The target is the acetolactate synthase small subunit from Gallaecimonas.

Target sequence: MTESTLYITLRPAPAALERLLRLVRHRGFQLTQVQWHPQGVRLSVKHEHPLSHLTRQLEKLADVVSLTEEAV

Starting nanobody, numbered sequentially along the chain: EVQLVESGGGLVQPGGSLRLSCAASDYISDDPLTGWYRQAPGKGREFVAAIFRDGVRIYADSVKGRFTISRDNSKNTVYLQMNSLRAEDTAVYYCAATDLDDDLRKYWGQGTQVTVSS

Folding the sequences together gives this model.
Amino acid sequence: MTESTLYITLRPAPAALERLLRLVRHRGFQLTQVQWHPQGVRLSVKHEHPLSHLTRQLEKLADVVSLTEEAV
Amino acid sequence: EVQLVESGGGLVQPGGSLRLSCAASDYISDDPLTGWYRQAPGKGREFVAAIFRDGVRIYADSVKGRFTISRDNSKNTVYLQMNSLRAEDTAVYYCAATDLDDDLRKYWGQGTQVTVSS
């Protein structure tokens, strides 16, 4: 099981964080850390599926402005 | 109909501590995200902290290290321990629960006032 960290810039919308978190959990990625601030979120996930399965879905959200995978 | 009831607010000196409680009157979700937002006079509502059913915690940068969120599943209650309180923490604190398993249905409490003043 691999752990990856993403930094995601979000539009300031009321449920943007919640929609993002629901998608991550429904795709079978285990959240381990979530750090939120008004411009976005830094999150870490444990996963057996390739990370691209998650990032492709996250990039489709209307709320997502950009997404960066952090180097470990 | 689900009701969220906050308690534990009050007046405290800078550097002091308070513990907020949020009790749900009924079942919310198989995958709830429950936590707190706060609103200072003349400002928008700001996210503070939340906890997933499985215990993963989220904190806003402004409170990380000072606030601790926790859950007592037997009491259907979420707690916010607020330490090292500052004047800028003064706000009405609202409990909120979001049903992550459905259409993101959100339930709000009535709010509890926290005032940090010397």

All structures and outcomes here come from computed models scored at the interface, not from measurements.

## Round 1

Problem: What does the nanobody swap K106Q do in CDR3?

Solution: The score is essentially unchanged, so the starting design remains the parent. K106 forms a salt bridge with target E18, whereas neutral glutamine only grazes target A15 and E18. That bridge appears dispensable.

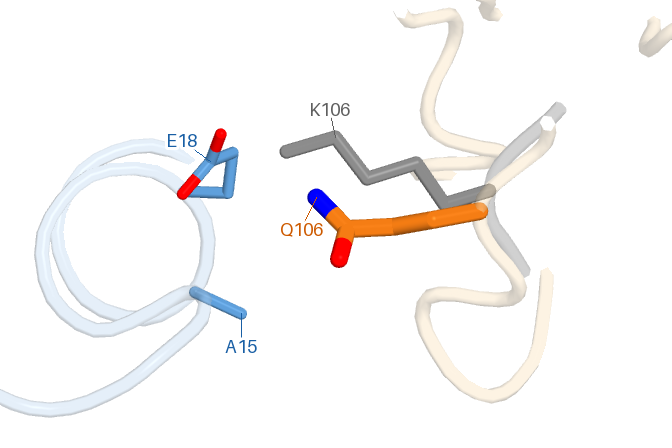
K106Q beside target A15 and E18, with the old side chain gray, the new one orange and target residues blue. In every panel, a dashed line is a polar contact in that particular model; the text counts only contacts that most of the models share.

## Round 2

Problem: How does F52E in CDR2 fare?

Solution: It is inferior by the score and is dropped. F52 rests against target L21, R25 and L31, while the variant has no reliable placement. Glutamate could in principle pair with arginine, but probably suits the two leucines poorly.

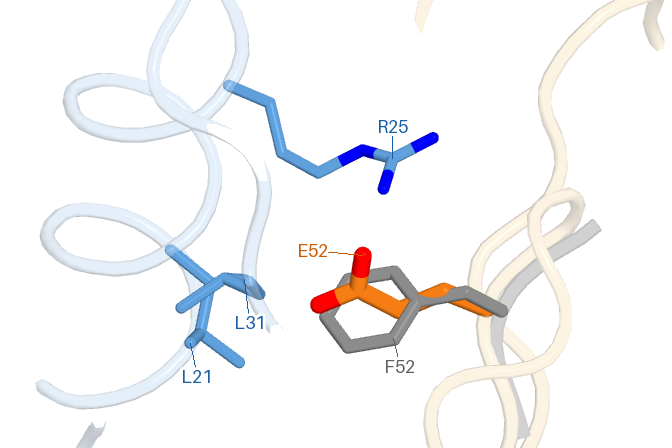
F52E overlaid on the parent's pose, near target L21, R25 and L31.

## Round 3

Problem: What follows from L33Y in CDR1?

Solution: The calculation disfavors it, and the parent stays. L33 only brushes target E18 and L21, yet with tyrosine the model cannot settle on a pose. Such light contacts do not explain the loss.

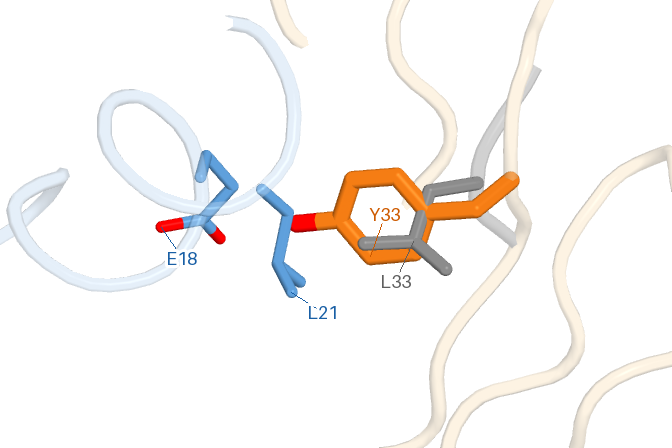
L33Y overlaid on the parent's pose, near target E18 and L21.

## Round 4

Problem: What happens with D54Q in CDR2 plus T98R and L100T in CDR3?

Solution: The trio is inferior and is discarded. In the parent, D54 forms a salt bridge with target R25, T98 lies against target E18, and the L100 backbone hydrogen-bonds to target H26. The variant's placement is uncertain. Removing an acid and adding a base may be unwelcome beside an arginine-rich helix, though no swap is isolated.

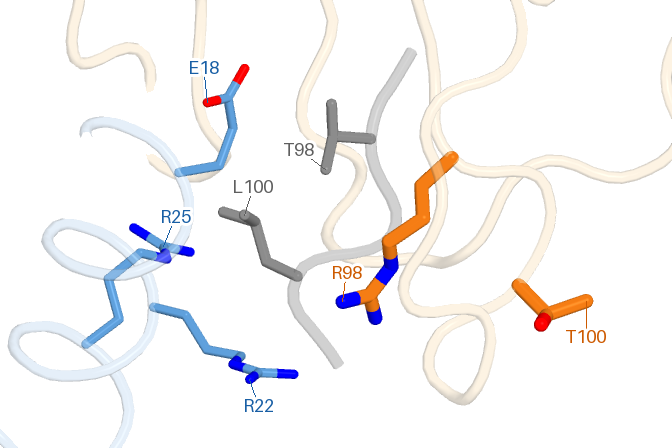
T98R and L100T overlaid on the parent's pose, near target E18, R22 and R25.

## Round 5

Problem: How do V56I in CDR2 and L100S in CDR3 compare with the parent?

Solution: They are disfavored and left behind. The parent's V56 touches target L31 and its L100 backbone bonds to target H26, but the variant yields no dependable pose. Either extra bulk at 56 or lost hydrophobic surface at 100 could be responsible.

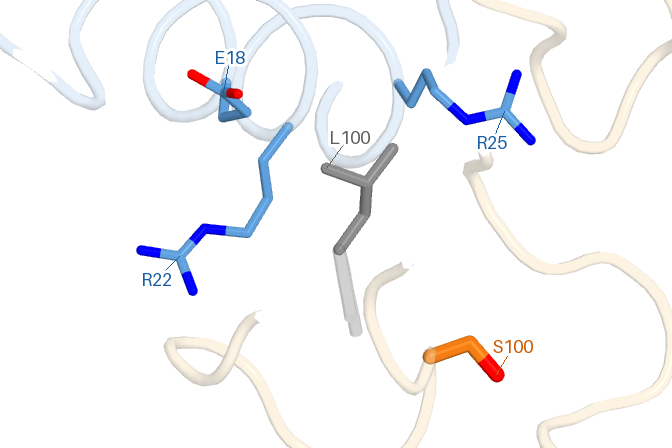
L100S overlaid on the parent's pose, near target E18, R22 and R25.

## Round 6

Problem: What does L33I do?

Solution: It too is inferior, so leucine stays. Its faint contacts with target E18 and L21 give way to an uncertain pose. Since even an isomer loses, leucine's particular shape may support CDR1.

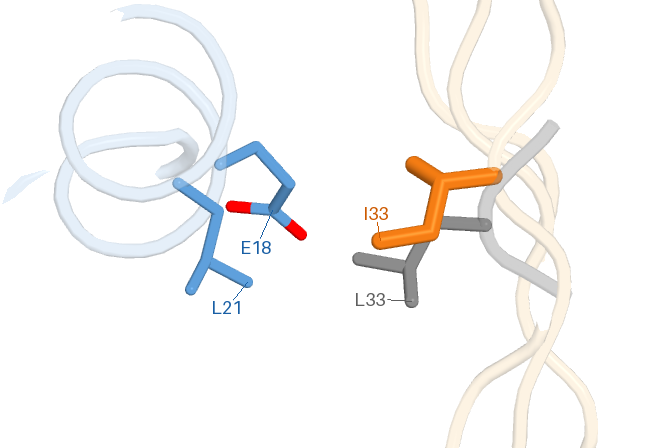
L33I near target E18 and L21.

## Round 7

Problem: What is the effect of D102Y, D103N and K106D in CDR3?

Solution: The calculation disfavors the set, leaving the parent in place. There, the D102 backbone bonds to target R22, D103 skims that arginine, and K106 pairs with target E18. The variant cannot be placed reliably. Plausibly, removing two acids near R22 and placing one near E18 worsens the charge match.

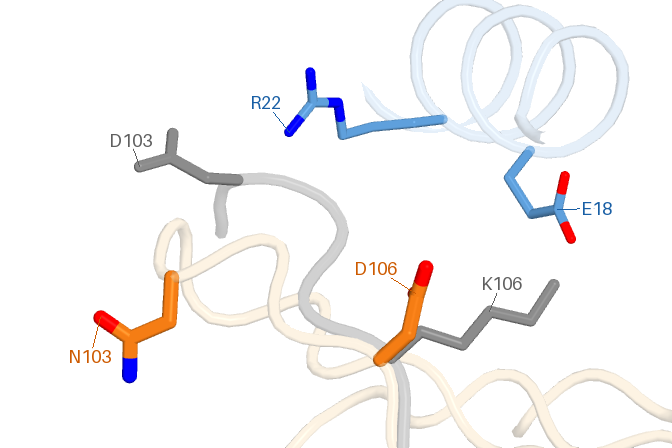
K106D and D103N overlaid on the parent's pose, near target E18 and R22.

## Round 8

Problem: How does Y59N in CDR2 fare?

Solution: It is far superior by the score and becomes the parent. Y59 makes a backbone-to-backbone hydrogen bond with target W36. N59 keeps this, adds another with target V34, and gains a backbone hydrogen bond to target Q35. Nanobody I58 now also reaches target L21, and D61 meets target H37. The swap seems to seat CDR2 more closely along the target's strand.

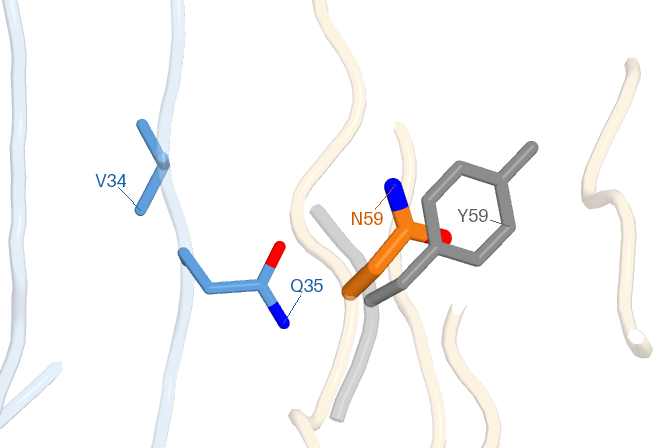
Y59N beside target V34 and Q35.

## Round 9

Problem: What do F52L, R57E and N59Y do together in CDR2?

Solution: They score about level with the parent and are not kept. L52 retains only target L31 of phenylalanine's three partners, position 57 still just grazes target V34, and Y59 bonds only to target W36. Nanobody I58, A60 and D61 each lose a packing contact, while L33 gains target L21 and V56 gains target T32. These gains may offset the losses.

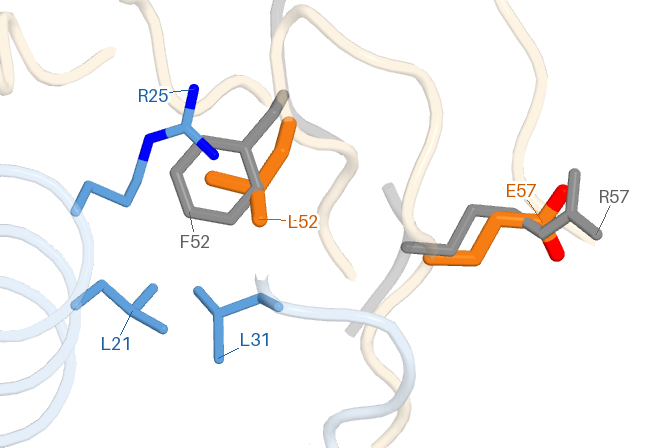
F52L and R57E near target L21, R25 and L31.

## Round 10

Problem: What if N59Y comes with D102E in CDR3?

Solution: This pair is far inferior, so N59 and D102 stay. Y59 gives up the bonds to target V34 and Q35, and I58 loses target L21. E102, where aspartate had no steady contact, gains a backbone hydrogen bond to target R22, as does L100. Undoing round 8 is the likely cost, although round 9 tolerates that in other company.

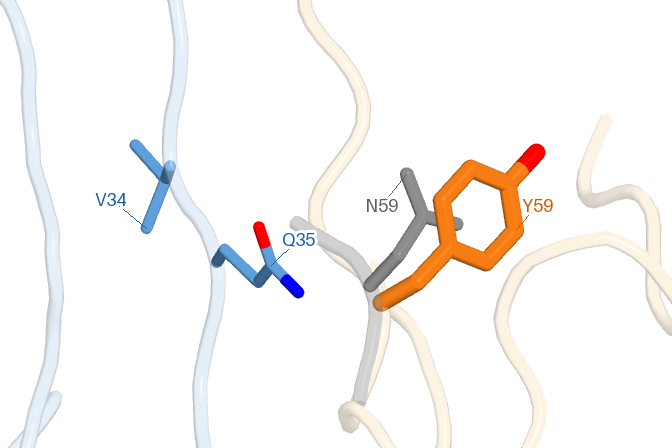
N59Y beside target V34 and Q35.

## Round 11

Problem: How do I58P in CDR2 and L100S in CDR3 fare?

Solution: They are strongly disfavored and dropped. I58 nestles against target L21 and V34, and L100 lightly touches target E18, R22 and H26; the variant has no trustworthy pose. Proline may distort the backbone beside N59, but L100S could also contribute.

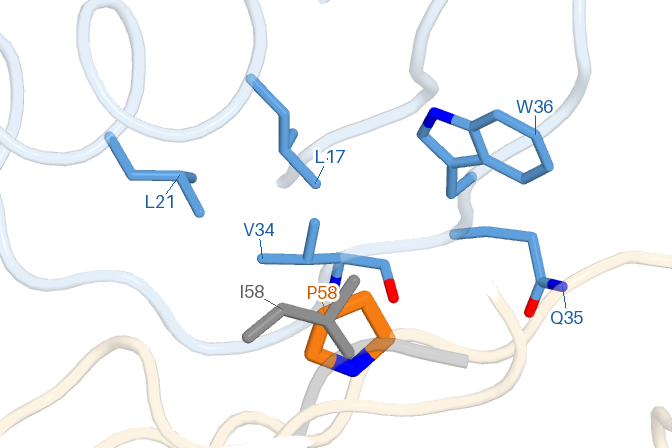
I58P overlaid on the parent's pose, near target L17, L21, V34, Q35 and W36.

## Round 12

Problem: What comes of R57E with I58V in CDR2?

Solution: The pair is superior and becomes the parent. E57 skims target V34 just as arginine did. V58 keeps target V34 but loses L21, and nanobody F47 loses target L17. The contacts do not explain the gain, though added negative charge might suit the target's basic helix.

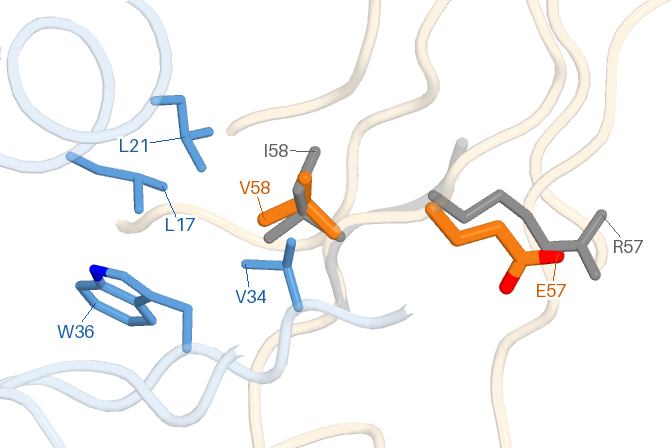
I58V and R57E near target L17, L21, V34 and W36.

## Round 13

Problem: What happens with P32S in CDR1 plus T98F and K106Q in CDR3?

Solution: The calculation favors them, and all three are carried forward. Position 32 has no steady target contact before or after. F98 lies against target E18 as threonine did, while Q106 gives up the E18 salt bridge and just brushes target A15. Nanobody E46, F47 and V58 gain packing against target W36, L17 and L21, respectively. This broader fit may explain the gain, but no single swap can take the credit.

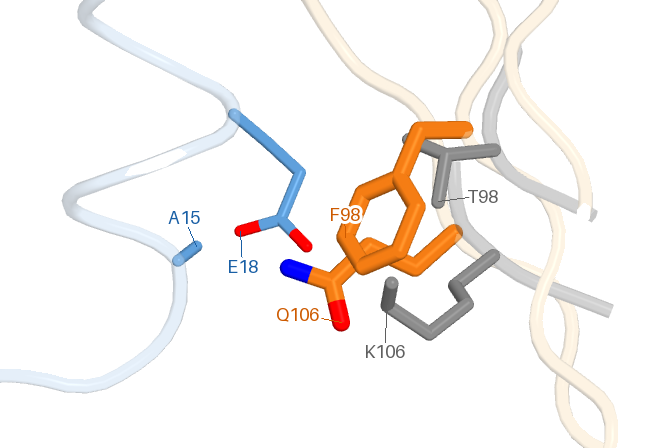
T98F and K106Q near target A15 and E18.

## Round 14

Problem: How do N59L in CDR2 and L100F and D103E in CDR3 compare with the parent?

Solution: The score barely moves, and the parent stays. L59 preserves both backbone bonds to target V34 and W36, so these do not require asparagine. F100 keeps leucine's packing and backbone bond with target R22 and also reaches target L21 and R25, while V58 loses L21. Position 103 still only grazes R22.

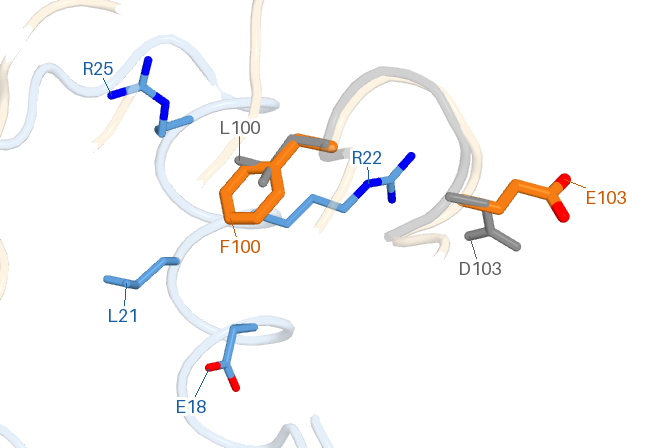
L100F and D103E near target E18, L21, R22 and R25.

## Round 15

Problem: What do D31E in CDR1 and F52W in CDR2 do?

Solution: They are far inferior and are discarded. D31 forms a salt bridge with target R25, and F52 covers target L21, R25 and L31, but the variant's pose is unresolved. Enlarging two side chains around the same arginine may crowd it.

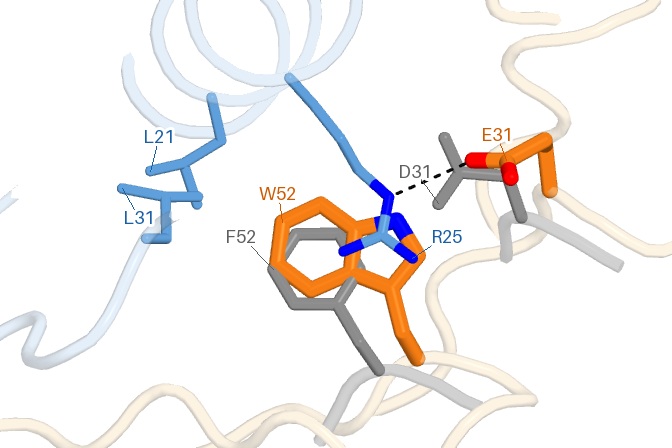
F52W and D31E near target L21, R25 and L31.

## Round 16

Problem: What is the result of N59Q in CDR2 with L100Q in CDR3?

Solution: The calculation strongly disfavors the pair, so neither is kept. Q59 retains the bonds to target V34 and W36 and adds a backbone bond to target Q35. Q100 keeps its contacts with target R22 and adds a backbone bond to target H26. The contacts do not account for the drop, though every variant with a polar residue at 100 has lost.

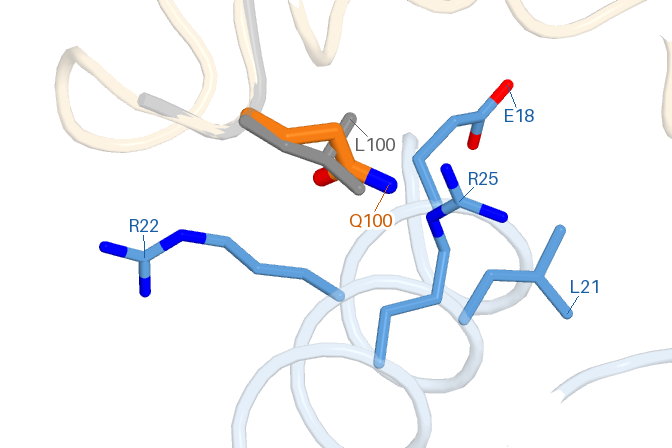
L100Q near target E18, L21, R22 and R25.

## Round 17

Problem: How do D31N in CDR1 and L104A in CDR3 fare?

Solution: They are far inferior by the score and are dropped. N31 reduces the salt bridge with target R25 to a hydrogen bond. L104 lies across target E18, R19 and R22, whereas alanine makes no lasting contact. Both losses probably matter.

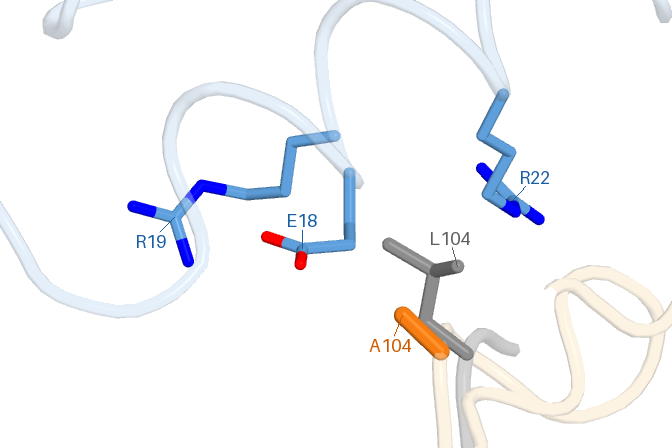
L104A near target E18, R19 and R22.

## Round 18

Problem: What follows from D54E in CDR2 with L104H in CDR3?

Solution: This pair is also strongly disfavored, and the parent stands. E54 preserves the salt bridge with target R25, but H104 loses leucine's packing on target E18, R19 and R22. That points to position 104, although the swaps are not tested separately.

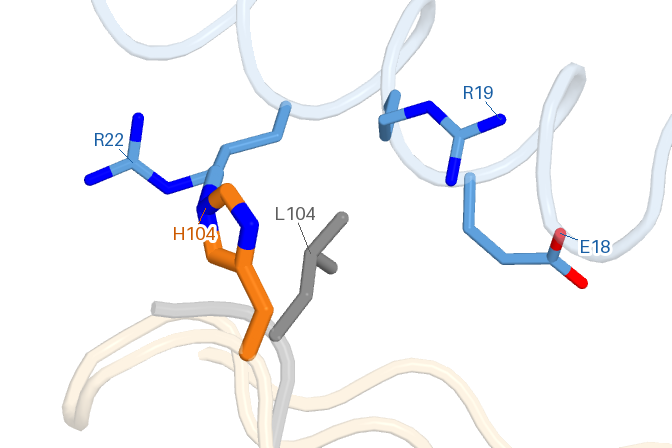
L104H near target E18, R19 and R22.

## What the predictions favor

The best design comes from round 13 and carries P32S, R57E, I58V, Y59N, T98F and K106Q. It is far superior to the start by the score, and its interface is confidently predicted.

Final sequence: EVQLVESGGGLVQPGGSLRLSCAASDYISDDSLTGWYRQAPGKGREFVAAIFRDGVEVNADSVKGRFTISRDNSKNTVYLQMNSLRAEDTAVYYCAAFDLDDDLRQYWGQGTQVTVSS

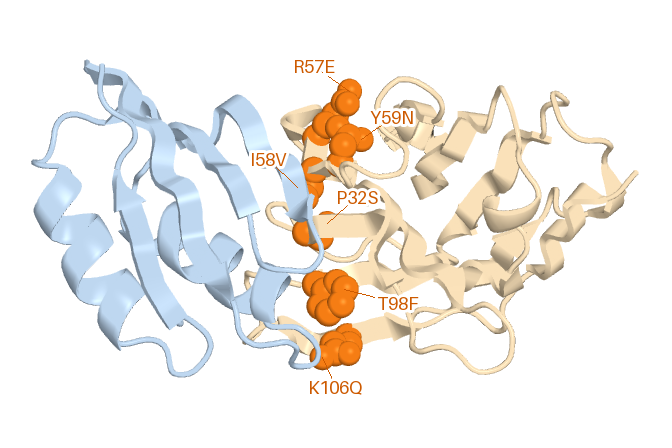
The final complex, with the target pale blue, the nanobody pale orange and side chains that differ from the start as orange spheres.

Along the target's V34 to H37 strand, the predictions favor backbone pairing through nanobody positions 59 and 61. Asparagine at 59 gives the only gain traced to a single swap, though leucine makes the same pairing. Nanobody E46, F47 and A60 surround target W36, while hydrophobic F52, V56 and V58 cover the patch formed by target L21, L31 and V34.

On the target's helix, the favored design sets the acids D31 and D54 against target R25. Nanobody L100 and L104 rest on target R22, presumably along its nonpolar stem. Nanobody Y37 hydrogen-bonds to target E18 and F98 packs against it, with no need for a salt bridge from 106.

The calculation argues against glutamate at nanobody position 52 and tyrosine or isoleucine at 33. With less certainty, because these swaps come in combinations, it also disfavors tryptophan at 52, proline at 58, polar residues at 100, replacing L104, and neutralizing the acids at 31 and 54.